How does an antibody grip a surface where charged side chains, polar amides and small nonpolar patches lie side by side? That is the chemical problem posed by this largely helical site on a helix-turn-helix transcriptional regulator from Sphingomonas.

Target: MVNFPRQQEDFVTLSEREREVLQCIAGGLSSKQCAQQLGIAPRTVERHVENLRNKLNAKNKPHLVAKALAGGHL

Starting antibody Fv: VH: EVQLQESGPSLVKPSQTLSLTCSVTGDSITLLTWNWIRKFPGNKLEYMGYIFVRGIKSYNPSLESRISITRDTSKNQYYLQLNSVTTEDTATYFCARNLTMSTLGYWGQGTTLTVSS VL: QAVVTQESALTTSPGETVTLTCRSSTGAITEDNYANWVQEKPDHLFTGLIGGTSNRVPGVPARFSGSLIGDKAALTITGAQTEDEAIYFCALRFRGLWVFGGGTKLTVL

This is the structural model for those sequences.
């Protein structure tokens, strides 16, 4: 049973990798710094950022963080 | 190589606050994920939570009303505070660092804390 | 909350291949659960072995490997050695939280 969330973002499911990338962005890390933390390529981080922005309907990284906070993902 | 060392009291009374320190050498705590884990009598492990870059935190929901994880980057230490303890909080407490965010790589020696009247 | 289940004990002999398993009450374990394997030796000596299902921690001997087999996560020790006698815990990631199994005591005789 899926509960109706207060915002669209509340019922969005993030993969563990997307969750990790989101934490890095919220921590103020660049895509390169995030890539180093995760042990993956910077291009892969950018793909996850794009996926996160699409999932949470965010225009940029600051907007993504704001959306994630409002949706309980941080 | 990175070393983690837990320290704090070995005995706390019920209803008091448990406070532990993890001292880290060989790496800076400003990056990566720094965890607290406890092992109960009977070999049950419980993940308690972590602190991450710029102080971002996440806690086990079962502890969320009582737990606080903080850090002091100038001392290269991070801390566990657990309020309103009961005898069920008696455990060996470990600090641990991730190798990557998906891998719990390095563990401290553990410190045993007993909650008893 | 998810329950993570492991064999309570297994016995093997030096040189044998042994596989420890880890099961989740929530269903099939996937790569998104980041299965970890951690070794405990006497007096609370914990060492990370495997994370992210199959990624060996640097310094861990190549005889330790991790995988998914069916619905379970598995730790395989190829050519077990006497010093591998220990308790092995699996940990699975659920929404940013690790959940540990009960541990498997491996005896090497």
């Amino acid at each position: 049973m899926v509960n109706f969330p207060r915002q669209q973002e509340d019922f969005v499911t993030l993969s563990e990798r997307e969750r990790e990338v989101l934490q890095c962005i919220a921590g103020g890390l660049s895509s390169k710094q995030c890539a180093q933390q995760l042990g993956i390529a910077p291009r892969t981080v950018e793909r996850h950022v794009e996926n996160l922005r699409n999932k949470l309907n965010a225009k940029n990284k600051p907007h993504l963080v704001a959306k994630a906070l409002a949706g309980g993902h941080l | 190589e990175v070393q983690l060392q837990e320290s704090g009291p070995s005995l706390v009374k019920p209803s008091q606050t448990l406070s532990l320190t993890c001292s880290v050498t060989g790496d800076s705590i400003t990056l990566l994920t720094w965890n607290w884990i406890r092992k109960f009598p009977g070999n049950k492990l419980e993940y308690m939570g972590y602190i991450f870059v710029r102080g971002i935190k996440s806690y086990n929901p079962s502890l969320e009303s009582r737990i606080s994880i903080t850090r002091d980057t100038s001392k290269n230490q991070y801390y566990l505070q657990l309020n309103s303890v009961t005898t069920e909080d008696t455990a060996t407490y470990f600090c641990a660092r991730n190798l990557t965010m998906s891998t719990l790589g390095y563990w401290g020696q553990g410190t045993t804390l007993t909650v008893s009247s | 909350q998810a329950v993570v289940t492991q064999e309570s004990a297994l016995t093997t002999s030096p040189g044998e291949t042994v596989t420890l398993t880890c099961r989740s009450s929530t269903g099939a374990i996937t790569e998104d659960n980041y299965a970890n394997w951690v070794q405990e030796k006497p007096d609370h000596l914990f060492t990370g072995l495997i994370g992210g299902t199959s990624n060996r921690v640097p310094g861990v001997p190549a005889r330790f490997s991790g995988s998914l087999i069916g619905d379970k996560a598995a730790l395989t020790i190829t050519g077990a050695q006497t010093e591998d006698e220990a308790i092995y815990f699996c940990a699975l990631r659920f929404r940013g939280l690790w959940v540990f199994g009960g541990g498997t005591k491996l005896t090497v005789l």

Every structure here, and every gain, loss or tie, is estimated by computation rather than measured. Antibody residues are marked VH or VL and numbered sequentially along each chain; unmarked residues are the target's. Each trial mutates the template, the best design so far, and only mutations that improve it are carried forward.

Problem: VH Val53 rests against Gly27 and Leu29. What does isoleucine in its place do?

Solution: Predicted binding is reduced. No reliable pose emerges, but space beside these residues may be limited.

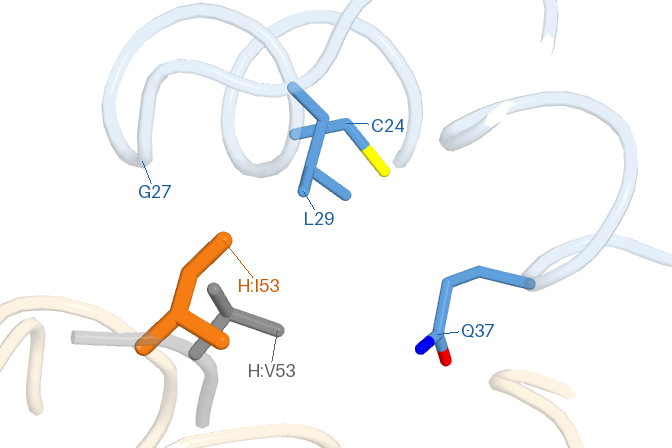
Isoleucine in place of VH Val53 near Gly27 and Leu29, with the old side chain gray, the new orange and target residues blue. The close-ups each come from a single predicted structure, whose polar contacts are dashed; the text counts only contacts that most of the models share.

Problem: VH Phe52 lies against Gln23 and Cys24, while VH Ser102 grazes Glu20. What follows from leucine in place of the phenylalanine and threonine in place of the serine?

Solution: The pair scores below the template. Its placement is uncertain, and this trial cannot divide the blame.

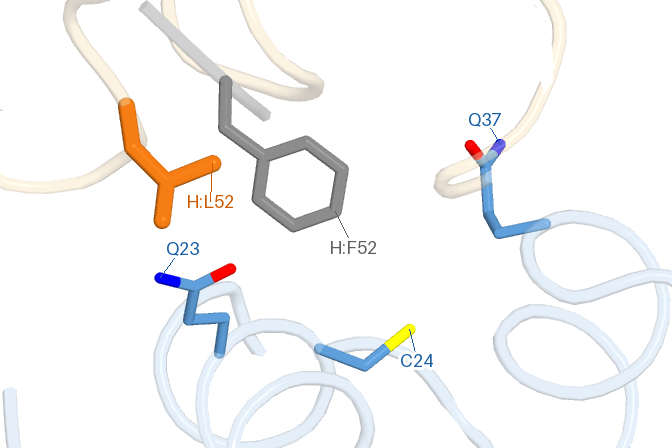
Leucine in place of VH Phe52, near Gln23 and Cys24.

Problem: VH Leu32 touches Gln37 and hydrogen-bonds to it through the backbone; VH Val53 meets Gly27 and Leu29. How do aspartate in place of the leucine and glutamate in place of the valine fare?

Solution: The pair ranks higher and becomes the template. VH Asp32 hydrogen-bonds to Gln37, and VH Glu53 keeps valine's contacts. VH Leu31 and VH Phe52 now reach Leu29, and the former gains a backbone hydrogen bond to Gln37. A carboxylate plausibly suits that residue's amide, though neither mutation is tested alone here.

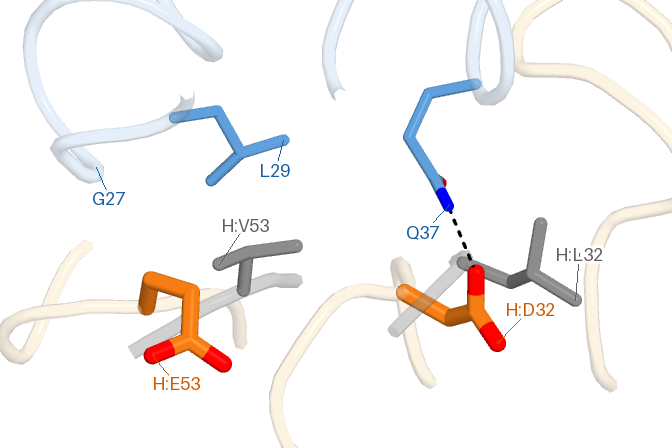
Aspartate in place of VH Leu32 and glutamate in place of VH Val53, with Gly27, Leu29 and Gln37.

Problem: VL Arg93 forms salt bridges with Glu16 and Glu20. What happens with phenylalanine in its place?

Solution: Predicted binding is greatly reduced, with no dependable pose. A neutral ring probably leaves the two acids without their countercharge.

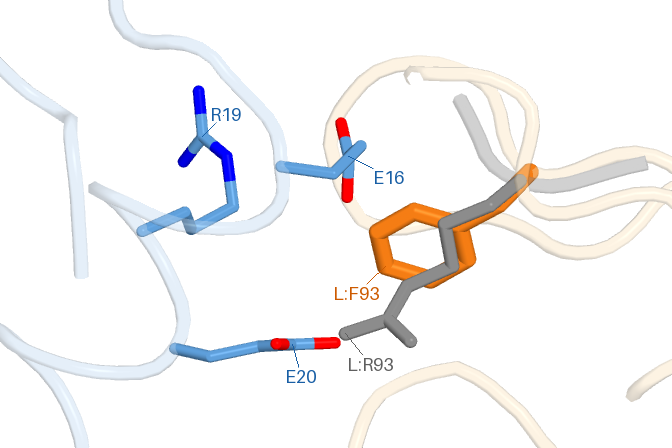
Phenylalanine in place of VL Arg93, overlaid on the template's pose by Glu16 and Glu20.

Problem: VH Arg54 contacts Gly27, and VL Phe94 only brushes Glu16. What about tyrosine in place of the arginine with threonine in place of the phenylalanine?

Solution: The variant ranks far lower. Its contacts are unresolved, and either mutation could be responsible.

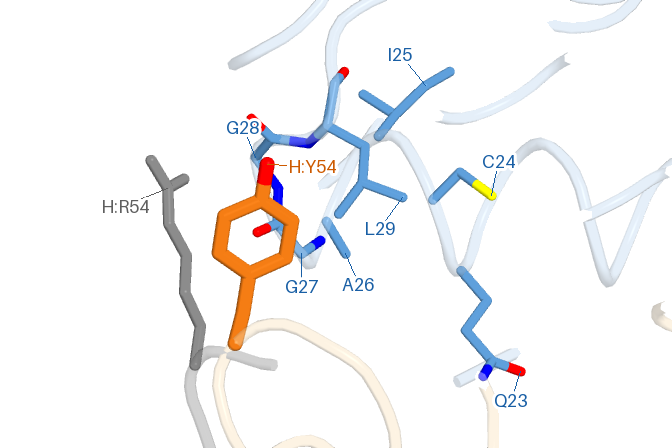
Tyrosine in place of VH Arg54, overlaid on the template's pose around Gly27.

Problem: VH Tyr50 leans on Gln23 and hydrogen-bonds to it. How does leucine in its place compare?

Solution: It scores below the template and cannot be placed reliably. Leucine has no hydroxyl, so the lost hydrogen bond is a likely cost.

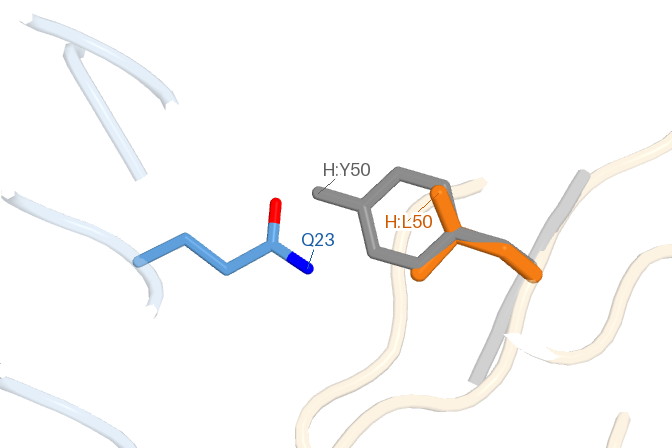
Leucine in place of VH Tyr50, overlaid on the template's pose beside Gln23.

Problem: VL Tyr34 touches Glu16 and Glu20, and hydrogen-bonds to Glu20 and to the side chain and backbone of Arg17. What does glutamine in its place do?

Solution: Predicted binding is improved, and the mutation is kept. VL Gln34 still touches Glu16 and bonds to Glu20, but gives up Arg17. Elsewhere, VH Arg54 reaches Gly28 and the VH Ser102 backbone bonds to Glu20. The slimmer polar side chain may let neighbouring loops settle better.

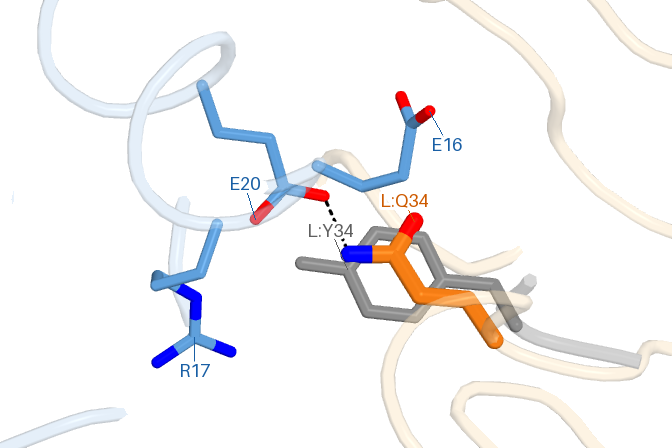
Glutamine in place of VL Tyr34, with Glu16, Arg17 and Glu20.

Problem: VL Arg95 hydrogen-bonds through its backbone to Glu16 and lies against Arg19, another positive residue. What follows from serine in its place?

Solution: The design scores far below the template and has no trustworthy pose. Packing by the long side chain may outweigh the charge repulsion.

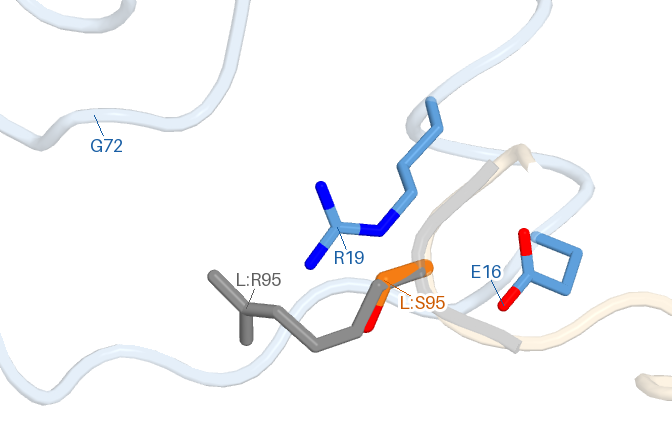
Serine in place of VL Arg95, overlaid on the template's pose near Glu16 and Arg19.

Problem: VH Leu31 contacts Leu29 and Gln33, and its backbone bonds to Gln37. How does tyrosine in its place fare?

Solution: It ranks far lower. Tyrosine finds no lasting contact, VH Thr33 loses its hydrogen bond to Gln23, and VH Phe52 and VH Glu53 leave Gly27, although VH Arg54 gains a bond to that glycine's backbone. The ring seems to fit poorly and disturb its neighbours.

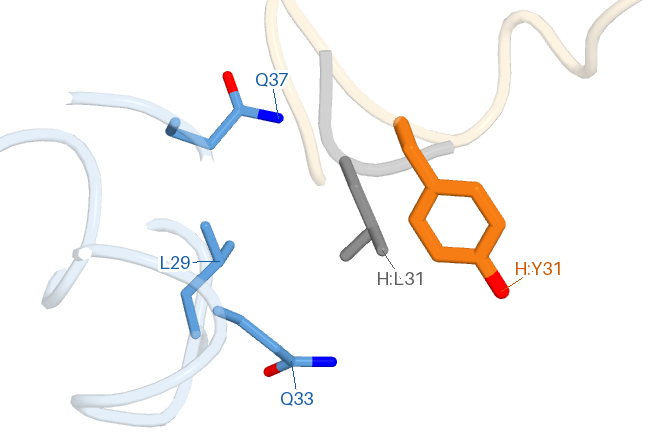
Tyrosine in place of VH Leu31, with Leu29, Gln33 and Gln37.

Problem: The VH Ser102 backbone hydrogen-bonds to Glu20. What does threonine in its place do on its own?

Solution: Predicted binding is sharply reduced. The pose is uncertain, but a branched side chain may crowd the loop and misalign that bond.

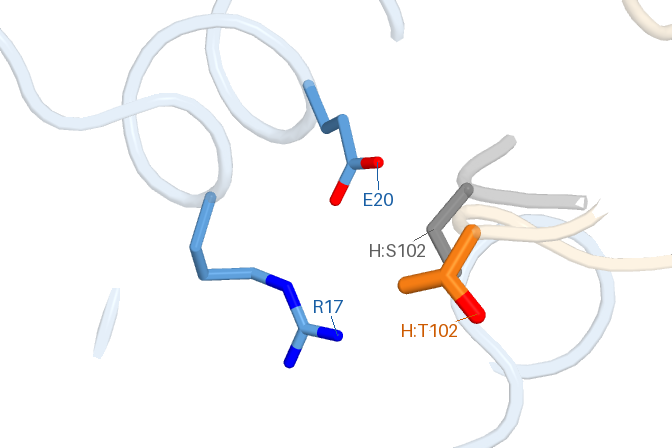
Threonine in place of VH Ser102, overlaid on the template's pose by Arg17 and Glu20.

Problem: VH Met101 nestles among Glu20, Gln23, Cys24 and Gln37, sharing a backbone-to-backbone hydrogen bond with Gln37. What about lysine in its place?

Solution: Lysine scores far below methionine, with no convincing pose. Partly burying a charge probably costs more than nearby Glu20 can repay.

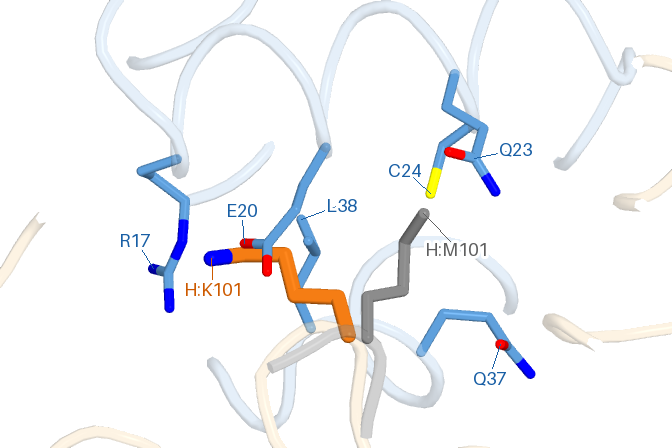
Lysine in place of VH Met101, overlaid on the template's pose among Glu20, Cys24 and Gln37.

Problem: VL Gln34 touches Glu16 and hydrogen-bonds to Glu20. How does aspartate in its place compare?

Solution: The variant ranks far lower, and its placement is unclear. Aspartate is shorter, lacks the amide donor and is probably repelled by both glutamates.

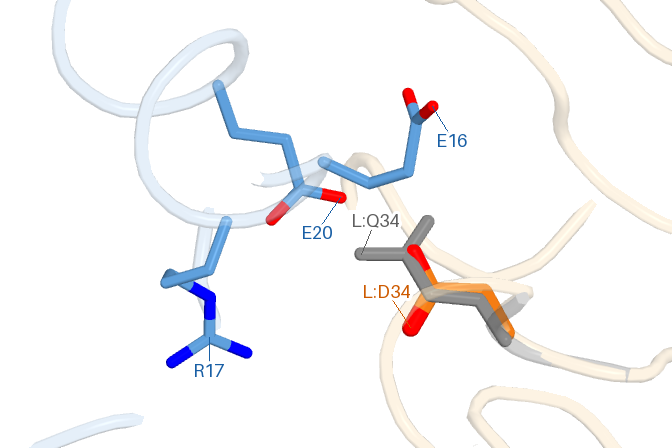
Aspartate in place of VL Gln34, overlaid on the template's pose near Glu16 and Glu20.

Problem: VL Asp32 touches Ser15 and Glu16, bonding to the glutamate's backbone while close to its negative charge. What happens with leucine in its place?

Solution: Predicted binding is greatly reduced, and no firm pose results. The hydrogen bond may be worth more than relief from repulsion.

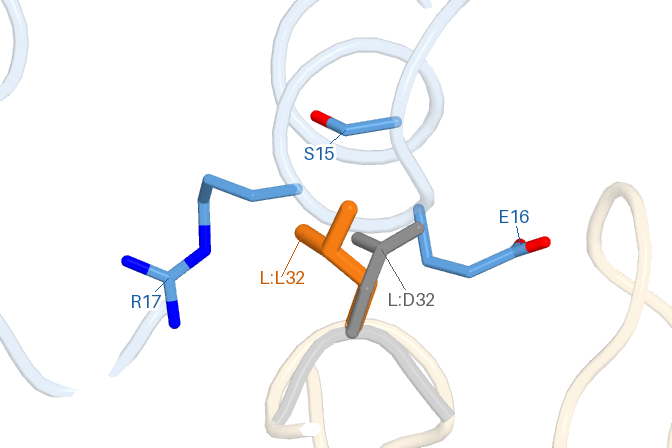
Leucine in place of VL Asp32, overlaid on the template's pose beside Ser15 and Glu16.

Problem: VH Phe52 covers Gln23, Cys24, Gly27 and Leu29. What does aspartate in its place do?

Solution: It scores far below the template, leaving the contacts undetermined. A small charged group presumably cannot replace a broad ring on this partly nonpolar patch.

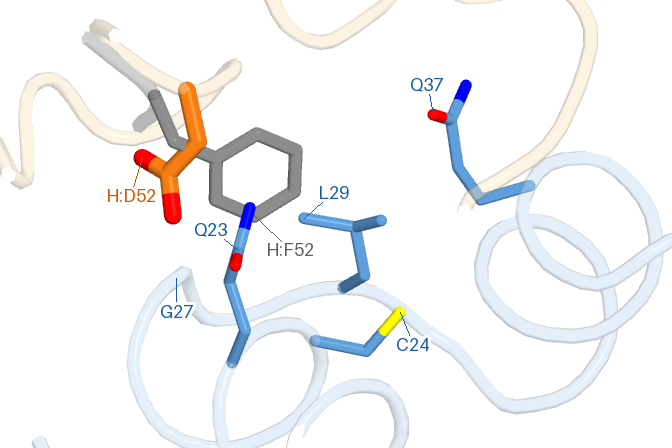
Aspartate in place of VH Phe52, overlaid on the template's pose by Gln23, Cys24, Gly27 and Leu29.

Problem: VH Thr100 only skims Gln37, Leu38 and Gly39. What follows from asparagine in its place?

Solution: The design ranks far lower. Asparagine just brushes Gln37, VH Leu31 and VH Met101 lose their backbone bonds to that residue, and VH Leu31 leaves Gln33. Threonine may be holding the surrounding loops in shape.

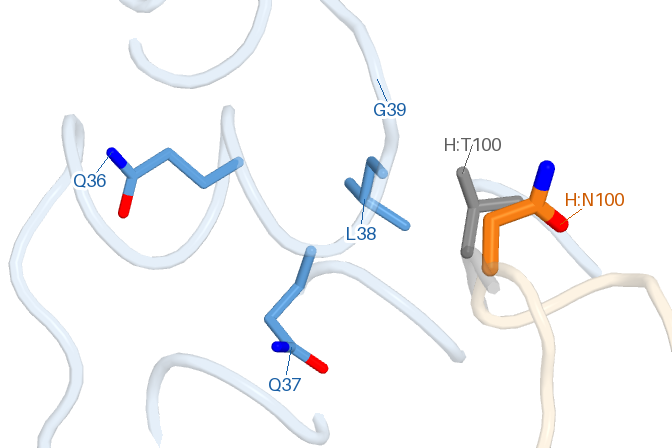
Asparagine in place of VH Thr100, with Gln37, Leu38 and Gly39.

Problem: VH Met101 sits against Glu20, Gln23, Cys24 and Gln37. How does tryptophan in its place fare?

Solution: Predicted binding is much reduced, without a credible pose. Taken with lysine, this suggests that the space suits a slender, uncharged chain.

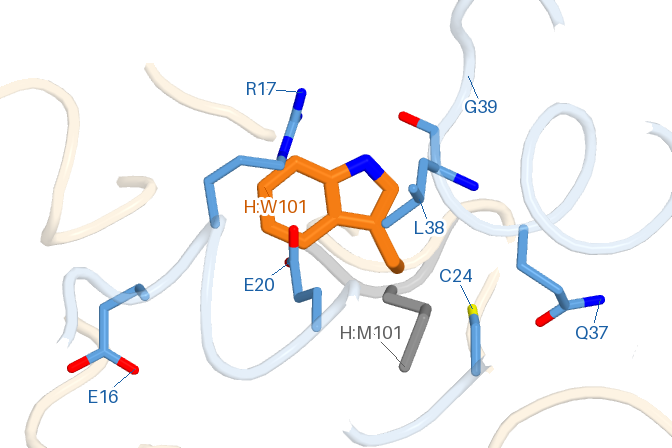
Tryptophan in place of VH Met101, overlaid on the template's pose among Glu20, Cys24 and Gln37.

Problem: VH Leu31 meets Leu29 and Gln33 and bonds through its backbone to Gln37. What about phenylalanine in its place?

Solution: It scores far below the template. The ring makes no stable contact, and its neighbours change as they do with tyrosine, pointing to aromatic bulk rather than the hydroxyl as the likely trouble.

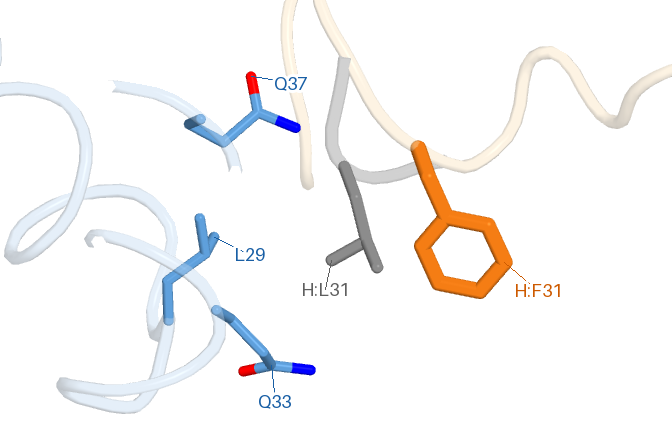
Phenylalanine in place of VH Leu31, with Leu29, Gln33 and Gln37.

Problem: VH Glu53 rests on Gly27 and Leu29. What does valine, the original residue, do in its place?

Solution: It ranks higher and is kept. Valine makes the same contacts, while VH Leu31 loses its hold on Gln33 and Gln37, and VH Thr33 its bond to Gln23. The contacts do not explain the gain, though a compact nonpolar group may suit Leu29 better. The earlier paired improvement therefore probably comes from VH Asp32.

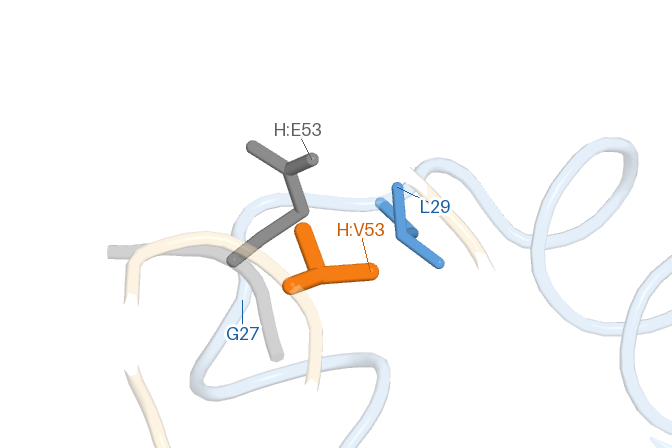
Valine in place of VH Glu53, with Gly27 and Leu29.

This template is the best design overall. It carries aspartate in place of VH Leu32 and glutamine in place of VL Tyr34, scores far above the start and has a confidently predicted interface.

Final design: VH: EVQLQESGPSLVKPSQTLSLTCSVTGDSITLDTWNWIRKFPGNKLEYMGYIFVRGIKSYNPSLESRISITRDTSKNQYYLQLNSVTTEDTATYFCARNLTMSTLGYWGQGTTLTVSS VL: QAVVTQESALTTSPGETVTLTCRSSTGAITEDNQANWVQEKPDHLFTGLIGGTSNRVPGVPARFSGSLIGDKAALTITGAQTEDEAIYFCALRFRGLWVFGGGTKLTVL

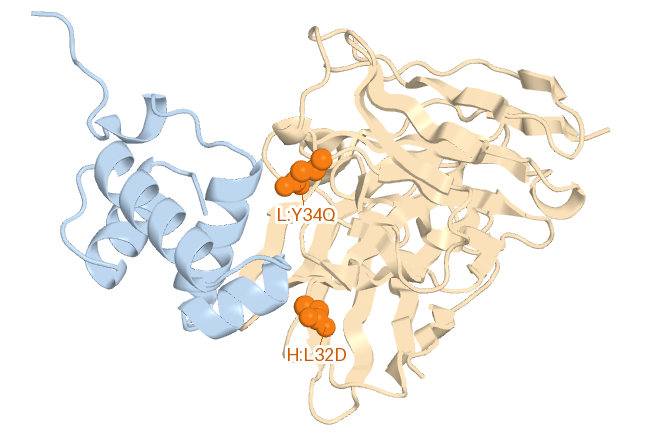
The final complex, with the target pale blue, the antibody pale orange and side chains that differ from the start as orange spheres.

What does this target want? Around Glu16 and Glu20, the predictions favor polar partners: a positive charge at VL Arg93, a neutral amide at VL Gln34 and a hydrogen-bond acceptor at VL Asp32, with the long VL Arg95 against Arg19. From Gln23 to Leu29, they favor the hydroxyl-bearing VH Tyr50, the ring of VH Phe52 and the compact VH Val53. Near Gln37, they favor an acceptor at VH Asp32 and the flexible, nonpolar VH Met101, flanked by unchanged VH Thr100 and VH Ser102.

The predictions weigh against aromatic rings in place of VH Leu31, lysine or tryptophan in place of VH Met101, and aspartate in place of VH Phe52 or VL Gln34. They also discourage removing a residue merely because it lies near a like charge or makes little direct contact.